Designing an antibody against a bacterial transposase

The target is a bacterial transposase, or possibly one domain of it. Its binding site is a patch of strands and loops that mixes hydrophobic and charged side chains. Every structure here is modelled, and every verdict on binding comes from a computed interface score, not a measurement.

Target sequence: MALIVYNRENSRPQEVTYKGKRTINLDSRGTVYLSKTMSIELGILGGGRVNFAHDDETGDWYICRADNSEGFIVWKDKRCARFSAGFIVQRLMRQAKVERKSVQFMMARMPVEIGGVAYYKILLSNPILR

The binder is an antibody Fv, with its heavy chain (HC) and light chain (LC) each numbered sequentially. Residues without a chain label belong to the target.

Starting design: VH: QVQLVQSGAEVKKPGASVKVSCKAFGYTFTDYIMHWVRQAPGQGLEWVGWIYLKNGLTKYAQKFQGRVTMTRDTSISTAYMELSRLRSDDTAVYYCARQSVGIRAGGPDVWGQGTMVTVSS VL: DIQMTQSPSSVSASVGDRVTIACRASQDIDTYFNWYQQRPGKAPQLLIYAASRLQSGVPSRFSGSGSGTDFTLTINSLQPEDFATYYCQQSIKSPVTFGGGTKLEIK

Folding the sequences together gives this model.
Amino acid sequence: MALIVYNRENSRPQEVTYKGKRTINLDSRGTVYLSKTMSIELGILGGGRVNFAHDDETGDWYICRADNSEGFIVWKDKRCARFSAGFIVQRLMRQAKVERKSVQFMMARMPVEIGGVAYYKILLSNPILR
Amino acid sequence: QVQLVQSGAEVKKPGASVKVSCKAFGYTFTDYIMHWVRQAPGQGLEWVGWIYLKNGLTKYAQKFQGRVTMTRDTSISTAYMELSRLRSDDTAVYYCARQSVGIRAGGPDVWGQGTMVTVSS
Amino acid sequence: DIQMTQSPSSVSASVGDRVTIACRASQDIDTYFNWYQQRPGKAPQLLIYAASRLQSGVPSRFSGSGSGTDFTLTINSLQPEDFATYYCQQSIKSPVTFGGGTKLEIK
């Protein structure tokens, strides 16, 4: 039997930090907040546009950068992407069976490329409440 | 009903070009990506690239960059792959294969019959 | 680029046997993963998509499992028509990559 020595650096619980994490936050007012990492990866930190996509065979939802004028307008905020998408927020919260005022989801680490566009899956199965 | 029909076999000399066609039947052509995949005799499958049939956007495997051009003619539901500066190791069967552009998790689902391209001196 | 490593490269089996073929992705690809069957002289045919979903017309003796990096194709009760080469393929990003293939031969 080998002895495993735990110290402060190797025994810390893994913290979910904003740095390096890909998250989406939704609130009951219909506001969407993307973590800084997610905003950078989508290329919308400081503004831009996004689309949502839904796979009706799997029930999965995705977010991607929109290259045209039809996407959801992201506020020009230098810290994280923020925008209003009330109908989509309502659908996402209903699908995840969230009855609270707000919810956070992790995003997939690797996007799926469809037609040259990166789609980041919203991990709806594991809502993070509070 | 849904099918992809490719042009016939080609025999070429080194340094020539070949253009293979892939005509689609039974579905909405522009809703799909068209992949091109080749298979050298006795070997596995090698991805050459794809073209998004709605807008003509392409991506090519790095080894073919600069030698391959994929195009389409939406009026006749036909995709094309042109490979230039042919070498003997380009001898292979070339397949076209469609993939849905929607948010479906899936790969190429309908394949053409293949086009044998033989490059010999 | 995502490498797809198939094992074994060949399998010799008898009609009625159960066969398992493995494929490993070099990176997490979730379930953006497909299996193809290629009979000699024919184009590949999509067998399983999204790691575990049977393509229309595929017999229920075929099954797929896995997510992330490790994937398995299982064929229960082999039939004569199942002797073919099987390829795995990732569909998460370009360049699209295939495994090296597993040739299933009659014993």

In the starting model, HC Trp50 lies against the target's Gly115 and Gly116, while HC Ile103 nestles among Ala53, Asp55, Tyr62, Ile114 and Tyr119. The LC reaches the stretch from Met110 to Glu113, along with Tyr62 and Lys121. Each trial makes one substitution in the best design so far and is compared with it.

What happens with leucine in place of LC Ile92, in CDR-L3? Computed binding goes down sharply. The isoleucine rests on Met110, Pro111 and Val112, and its backbone hydrogen-bonds to that of Glu113. With leucine, the model finds no reliable way to dock the antibody. The two side chains are equal in size, so the position of the branch probably matters.

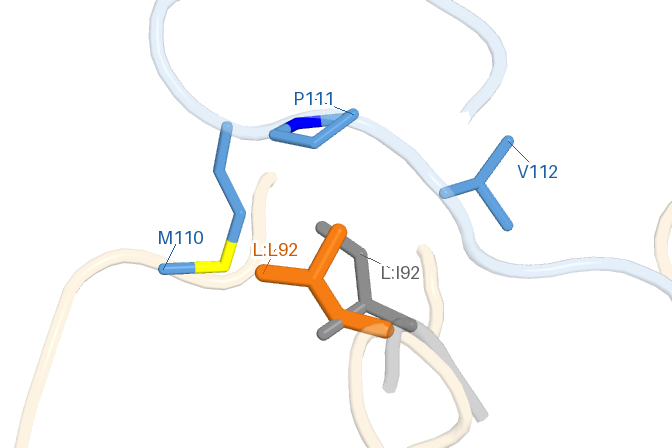
Leucine (orange) in place of LC Ile92 (gray), with the target's Met110, Pro111 and Val112 in blue. In every panel, a dashed line is a polar contact in that particular model; the text counts only contacts that most of the models share.

How does histidine in place of HC Ala105, in CDR-H3, fare? It is predicted to bind about as well, and alanine stays. Where alanine only grazes Asp55, histidine leans on Thr58 and hydrogen-bonds to Tyr62, and LC Tyr49 comes into contact with Glu57. Extra contacts need not add up to a better score.

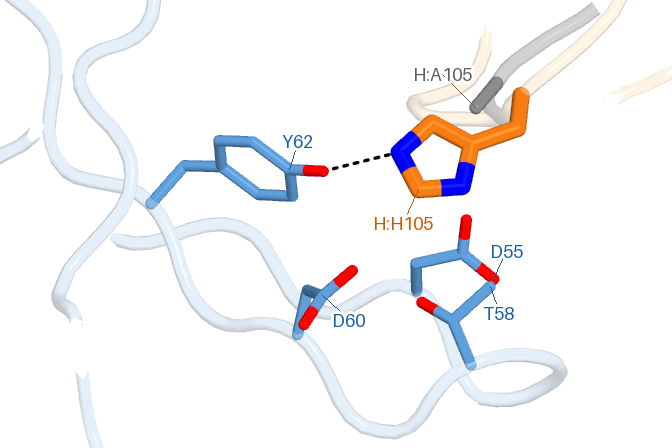
Histidine in place of HC Ala105, with the target's Asp55, Thr58, Asp60 and Tyr62.

What about aspartate in place of HC Lys59, in CDR-H2? This variant is far inferior by the score. The lysine forms a salt bridge with Glu113, and the aspartate version has no dependable bound structure. A likely reason is that the substitution replaces attraction with repulsion between acids.

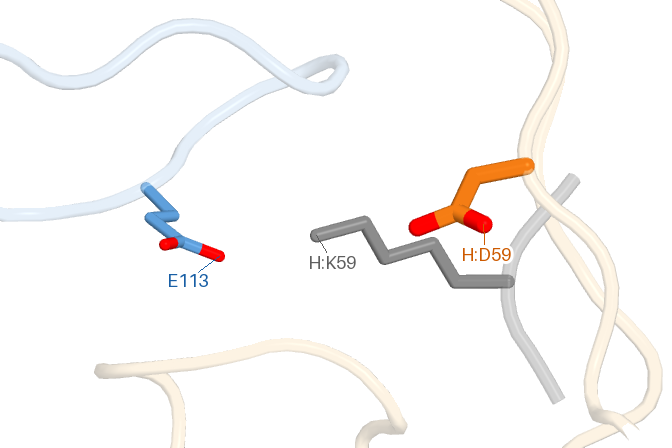
Aspartate in place of HC Lys59, with the target's Glu113.

And arginine in place of HC Lys59? Computed binding holds roughly steady, so lysine remains. Arginine makes the same salt bridge with Glu113. Together with the aspartate trial, this suggests that positive charge matters more here than the exact shape carrying it.

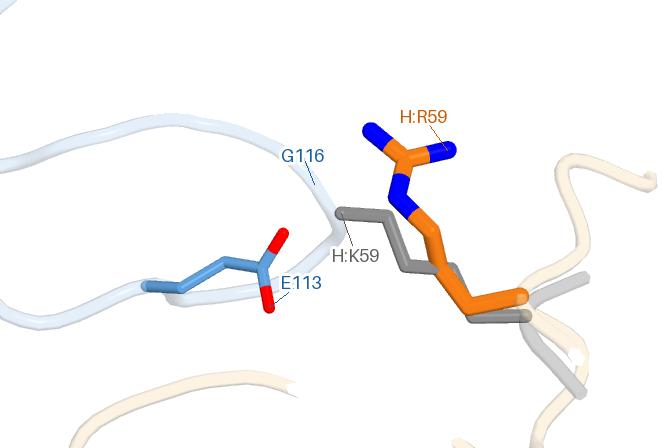
Arginine in place of HC Lys59, with the target's Glu113 and Gly116.

What does glutamate in place of LC Ile92 do? The design is predicted to bind much worse. Isoleucine's fit against Met110, Pro111 and Val112 gives way to a complex too uncertain to interpret. Burying a charge on that nonpolar surface is probably costly, though leucine has shown that being hydrophobic is not enough.

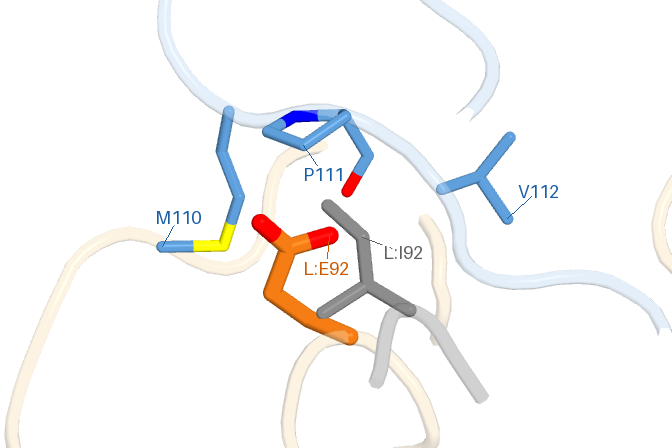
Glutamate in place of LC Ile92, with the target's Met110, Pro111 and Val112.

Next door, what comes of tyrosine in place of LC Lys93? Computed binding falls a long way. The lysine only brushes Glu113, yet the variant cannot be placed on the target with confidence. So light a contact does not explain the drop. The charge may help near Glu113, or a bulky ring may disturb CDR-L3.

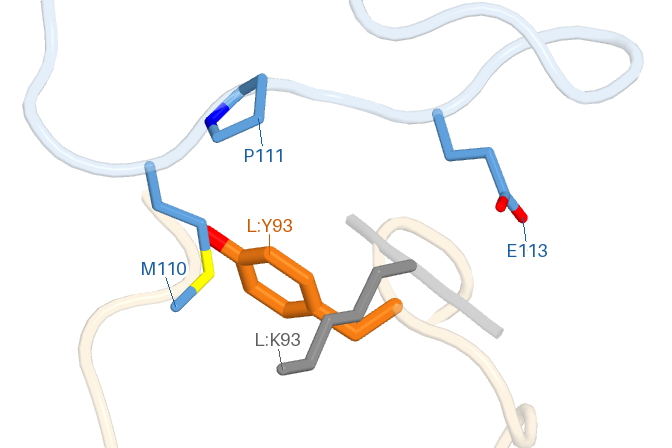
Tyrosine in place of LC Lys93, with the target's Met110, Pro111 and Glu113.

How does CDR-H3 take tyrosine in place of HC Arg104? By the score, the result is far inferior. Arginine lies against Glu57 and forms a salt bridge with it, whereas tyrosine yields no trustworthy docked arrangement. This trial alone cannot separate the loss of arginine from the difficulty of fitting a large, rigid ring.

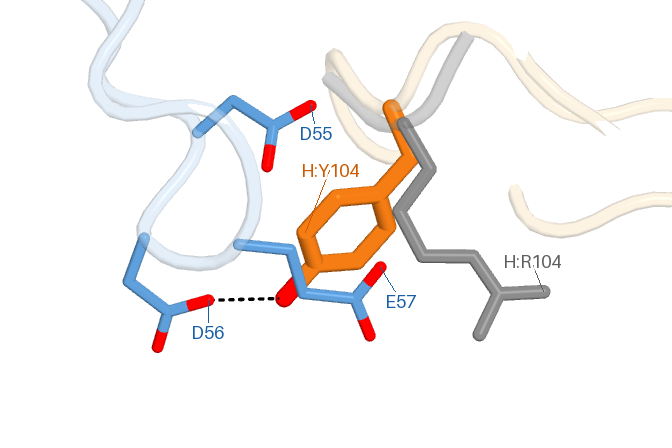
Tyrosine in place of HC Arg104, with the target's Asp55, Asp56 and Glu57.

What is the effect of asparagine in place of HC Tyr52, in CDR-H2? Computed binding goes up, making this the best design so far. Tyrosine hardly reaches Gly115, but asparagine hydrogen-bonds to its backbone. Glycine has no side chain to shield its backbone, so a small polar partner plausibly suits it better.

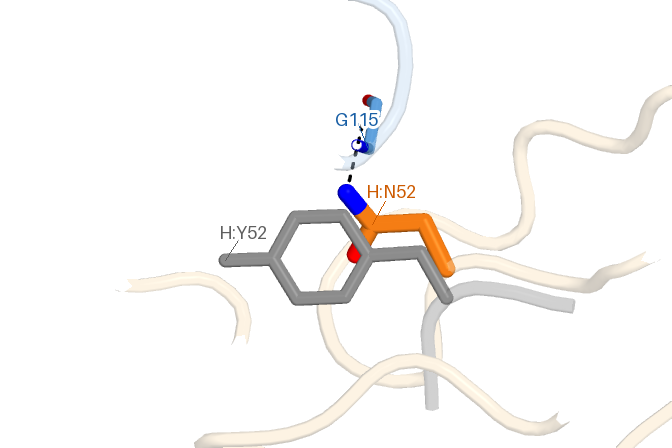
Asparagine in place of HC Tyr52, with the target's Gly115.

With HC Asn52 carried forward, what does tyrosine in place of HC Leu57 bring? The variant is predicted to bind worse, and leucine stays. Leucine skims Gly115 and Gly116, while tyrosine makes no lasting contact. The hydrogen bond from HC Asn52 to Gly115 also disappears, as does a contact between HC Ile103 and the target's His54. The larger ring may shift how the antibody sits.

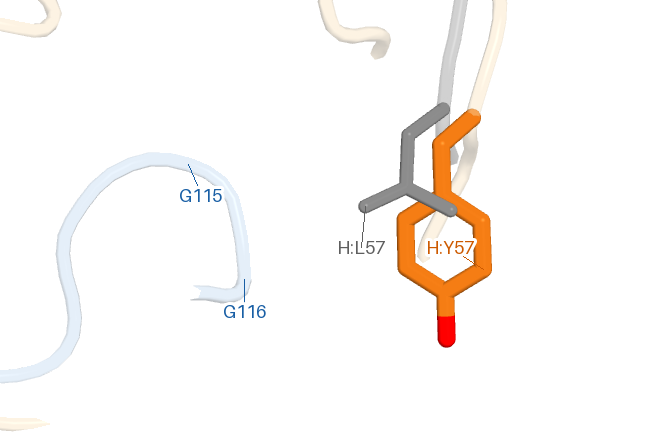
Tyrosine in place of HC Leu57, with the target's Gly115 and Gly116.

How about valine in place of HC Ala105? It is inferior by the score and is set aside. Alanine's faint touch on Asp55 goes, and valine finds no steady partner. That small change hardly explains the result, but a nonpolar side chain branching close to the backbone may sit awkwardly at this point in the loop.

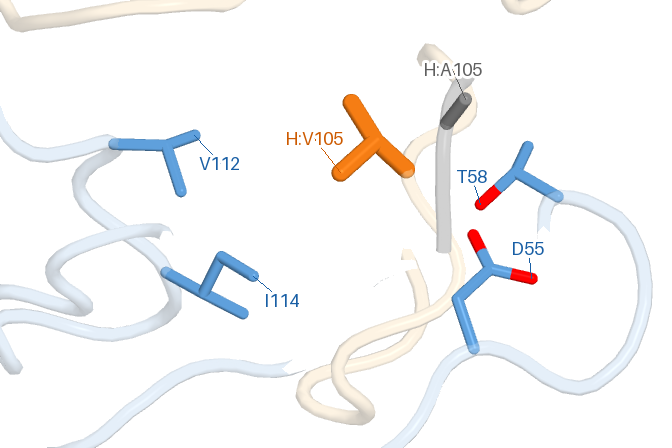
Valine in place of HC Ala105, with the target's Asp55, Thr58, Val112 and Ile114.

What follows from aspartate in place of HC Ile33, in CDR-H1? Computed binding goes down steeply. Isoleucine makes only glancing contact with Gly115, and with aspartate no convincing complex emerges. The contacts leave the cause open. Isoleucine may support neighbouring loops, or an added negative charge may be unwelcome at a site rich in acids.

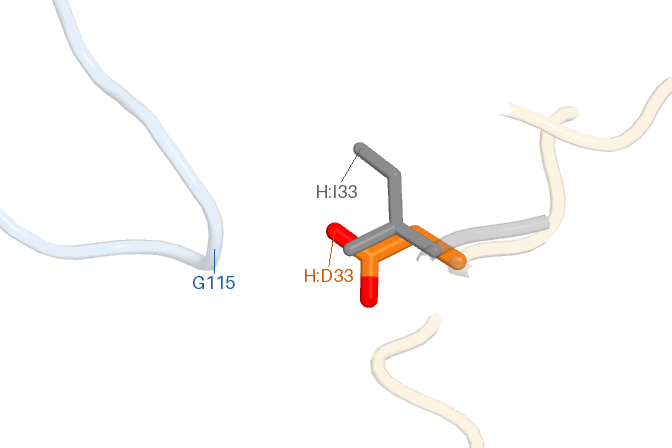
Aspartate in place of HC Ile33, with the target's Gly115.

Where does lysine in place of HC Ala105 lead? The score is about level, so alanine is kept. Alanine merely brushes Asp55, whereas lysine makes a backbone hydrogen bond with it and a salt bridge with Asp60. Meanwhile, HC Ile103 trades contact with His54 for Val112. The new positive charge also lands near the target's Lys121, and that repulsion may cancel the gains.

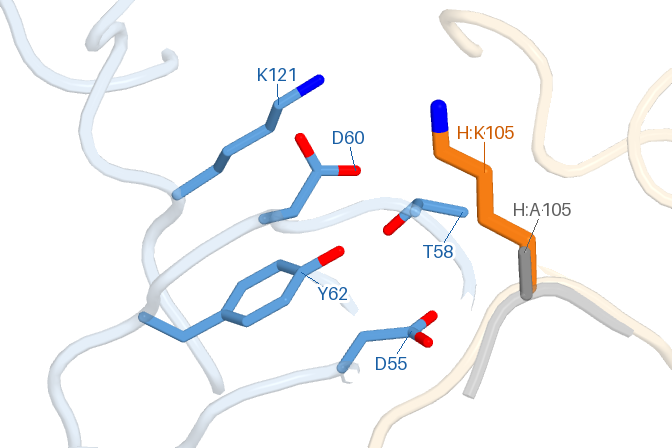
Lysine in place of HC Ala105, with the target's Asp55, Thr58, Asp60, Tyr62 and Lys121.

What happens with isoleucine in place of HC Arg104? The design is predicted to bind better and becomes the best design so far. Arginine, at this stage, forms salt bridges with Asp56 and Glu57. Isoleucine instead settles against Tyr62, Val112 and Tyr119. Nearby, HC Val101 gains contact with Ile114, and HC Ile103 leaves Ala53 and His54. The loop appears to rearrange, and covering hydrophobic surface may be worth more than the salt bridges. Tyrosine's poor result here, albeit in an earlier design, suggests that shape counts too.

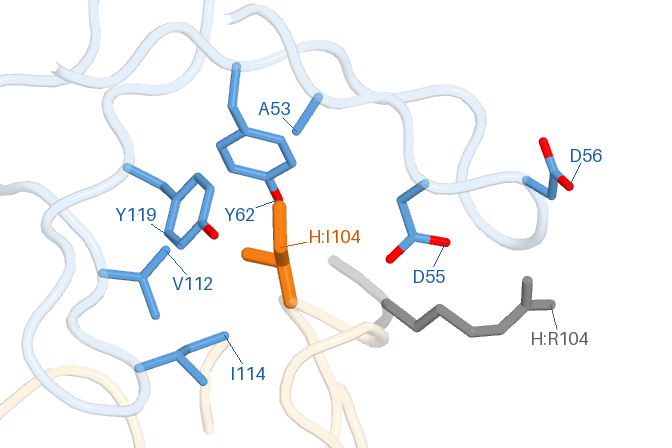
Isoleucine in place of HC Arg104, with target residues including Asp56, Tyr62, Val112 and Tyr119.

With HC Ile104 carried forward, how does lysine in place of HC Ile103 fare? It is superior by the score, and the substitution is kept. By now the isoleucine at this position has no stable contact with the target, and lysine only just reaches Glu57. The contacts explain little, but a position released from packing may prefer a water-friendly side chain, especially a positive one near an acidic loop.

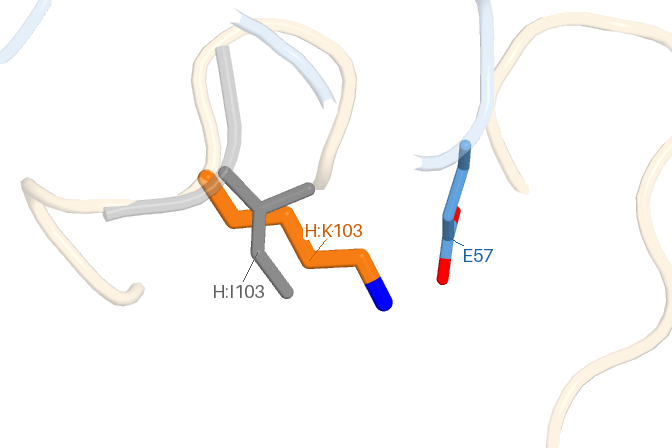
Lysine in place of HC Ile103, with the target's Glu57.

What does phenylalanine in place of HC Gly102 do? Computed binding is essentially unchanged, and glycine stays. Neither residue holds a contact with the target, so the ring seems to be tolerated without contributing.

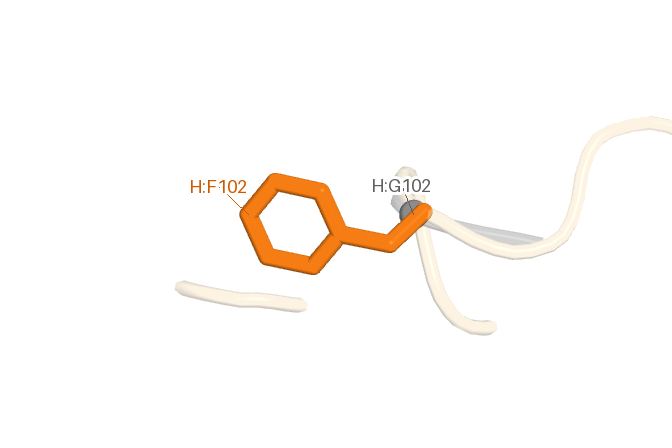
Phenylalanine in place of HC Gly102, with no target residue near enough to be drawn.

The best design overall carries asparagine in place of HC Tyr52, lysine in place of HC Ile103 and isoleucine in place of HC Arg104. It is predicted to bind far better than the starting design, and its interface is modelled with confidence.

Final design: VH: QVQLVQSGAEVKKPGASVKVSCKAFGYTFTDYIMHWVRQAPGQGLEWVGWINLKNGLTKYAQKFQGRVTMTRDTSISTAYMELSRLRSDDTAVYYCARQSVGKIAGGPDVWGQGTMVTVSS VL: DIQMTQSPSSVSASVGDRVTIACRASQDIDTYFNWYQQRPGKAPQLLIYAASRLQSGVPSRFSGSGSGTDFTLTINSLQPEDFATYYCQQSIKSPVTFGGGTKLEIK

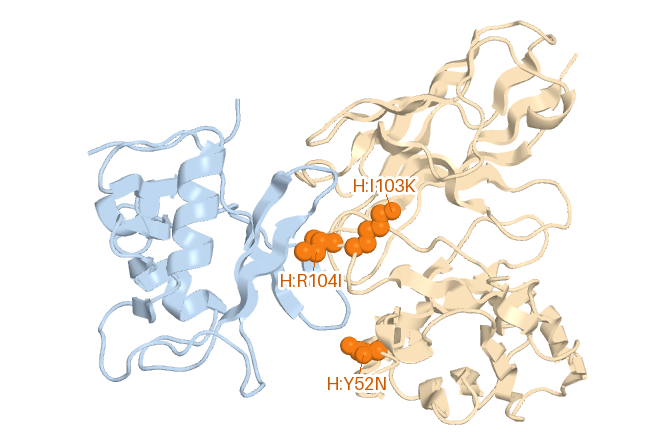
The final complex, with the target in pale blue, the binder in pale orange and the side chains that differ from the start as orange spheres.

So what does this target want from a binder? The predictions favor well-fitted hydrophobic side chains: LC Ile92 on Met110 and Val112, HC Ile104 on Tyr62, Val112 and Tyr119, and HC Val101 on Ile114. At the glycine loop, they favor a small hydrogen-bonding residue, HC Asn52, alongside the flat ring of HC Trp50. Opposite Glu113 they favor a positive charge at HC position 59, either lysine or arginine.

Other polar contacts complete the modelled interface, though no trial tests them. LC Ser94 hydrogen-bonds to Glu113, LC Tyr32 to Tyr62, and LC Tyr49 and LC Arg53 to Glu57, while LC Asp30 pairs with Lys121. Once HC Ile104 takes over the packing, lysine is preferred to isoleucine at HC position 103.

The predictions argue against aspartate at HC positions 33 and 59, leucine or glutamate at LC position 92, valine at HC position 105, and tyrosine at HC positions 57 and 104 or LC position 93. Several of these positions scarcely touch the target, so a light contact is no guarantee that a residue can be freely replaced.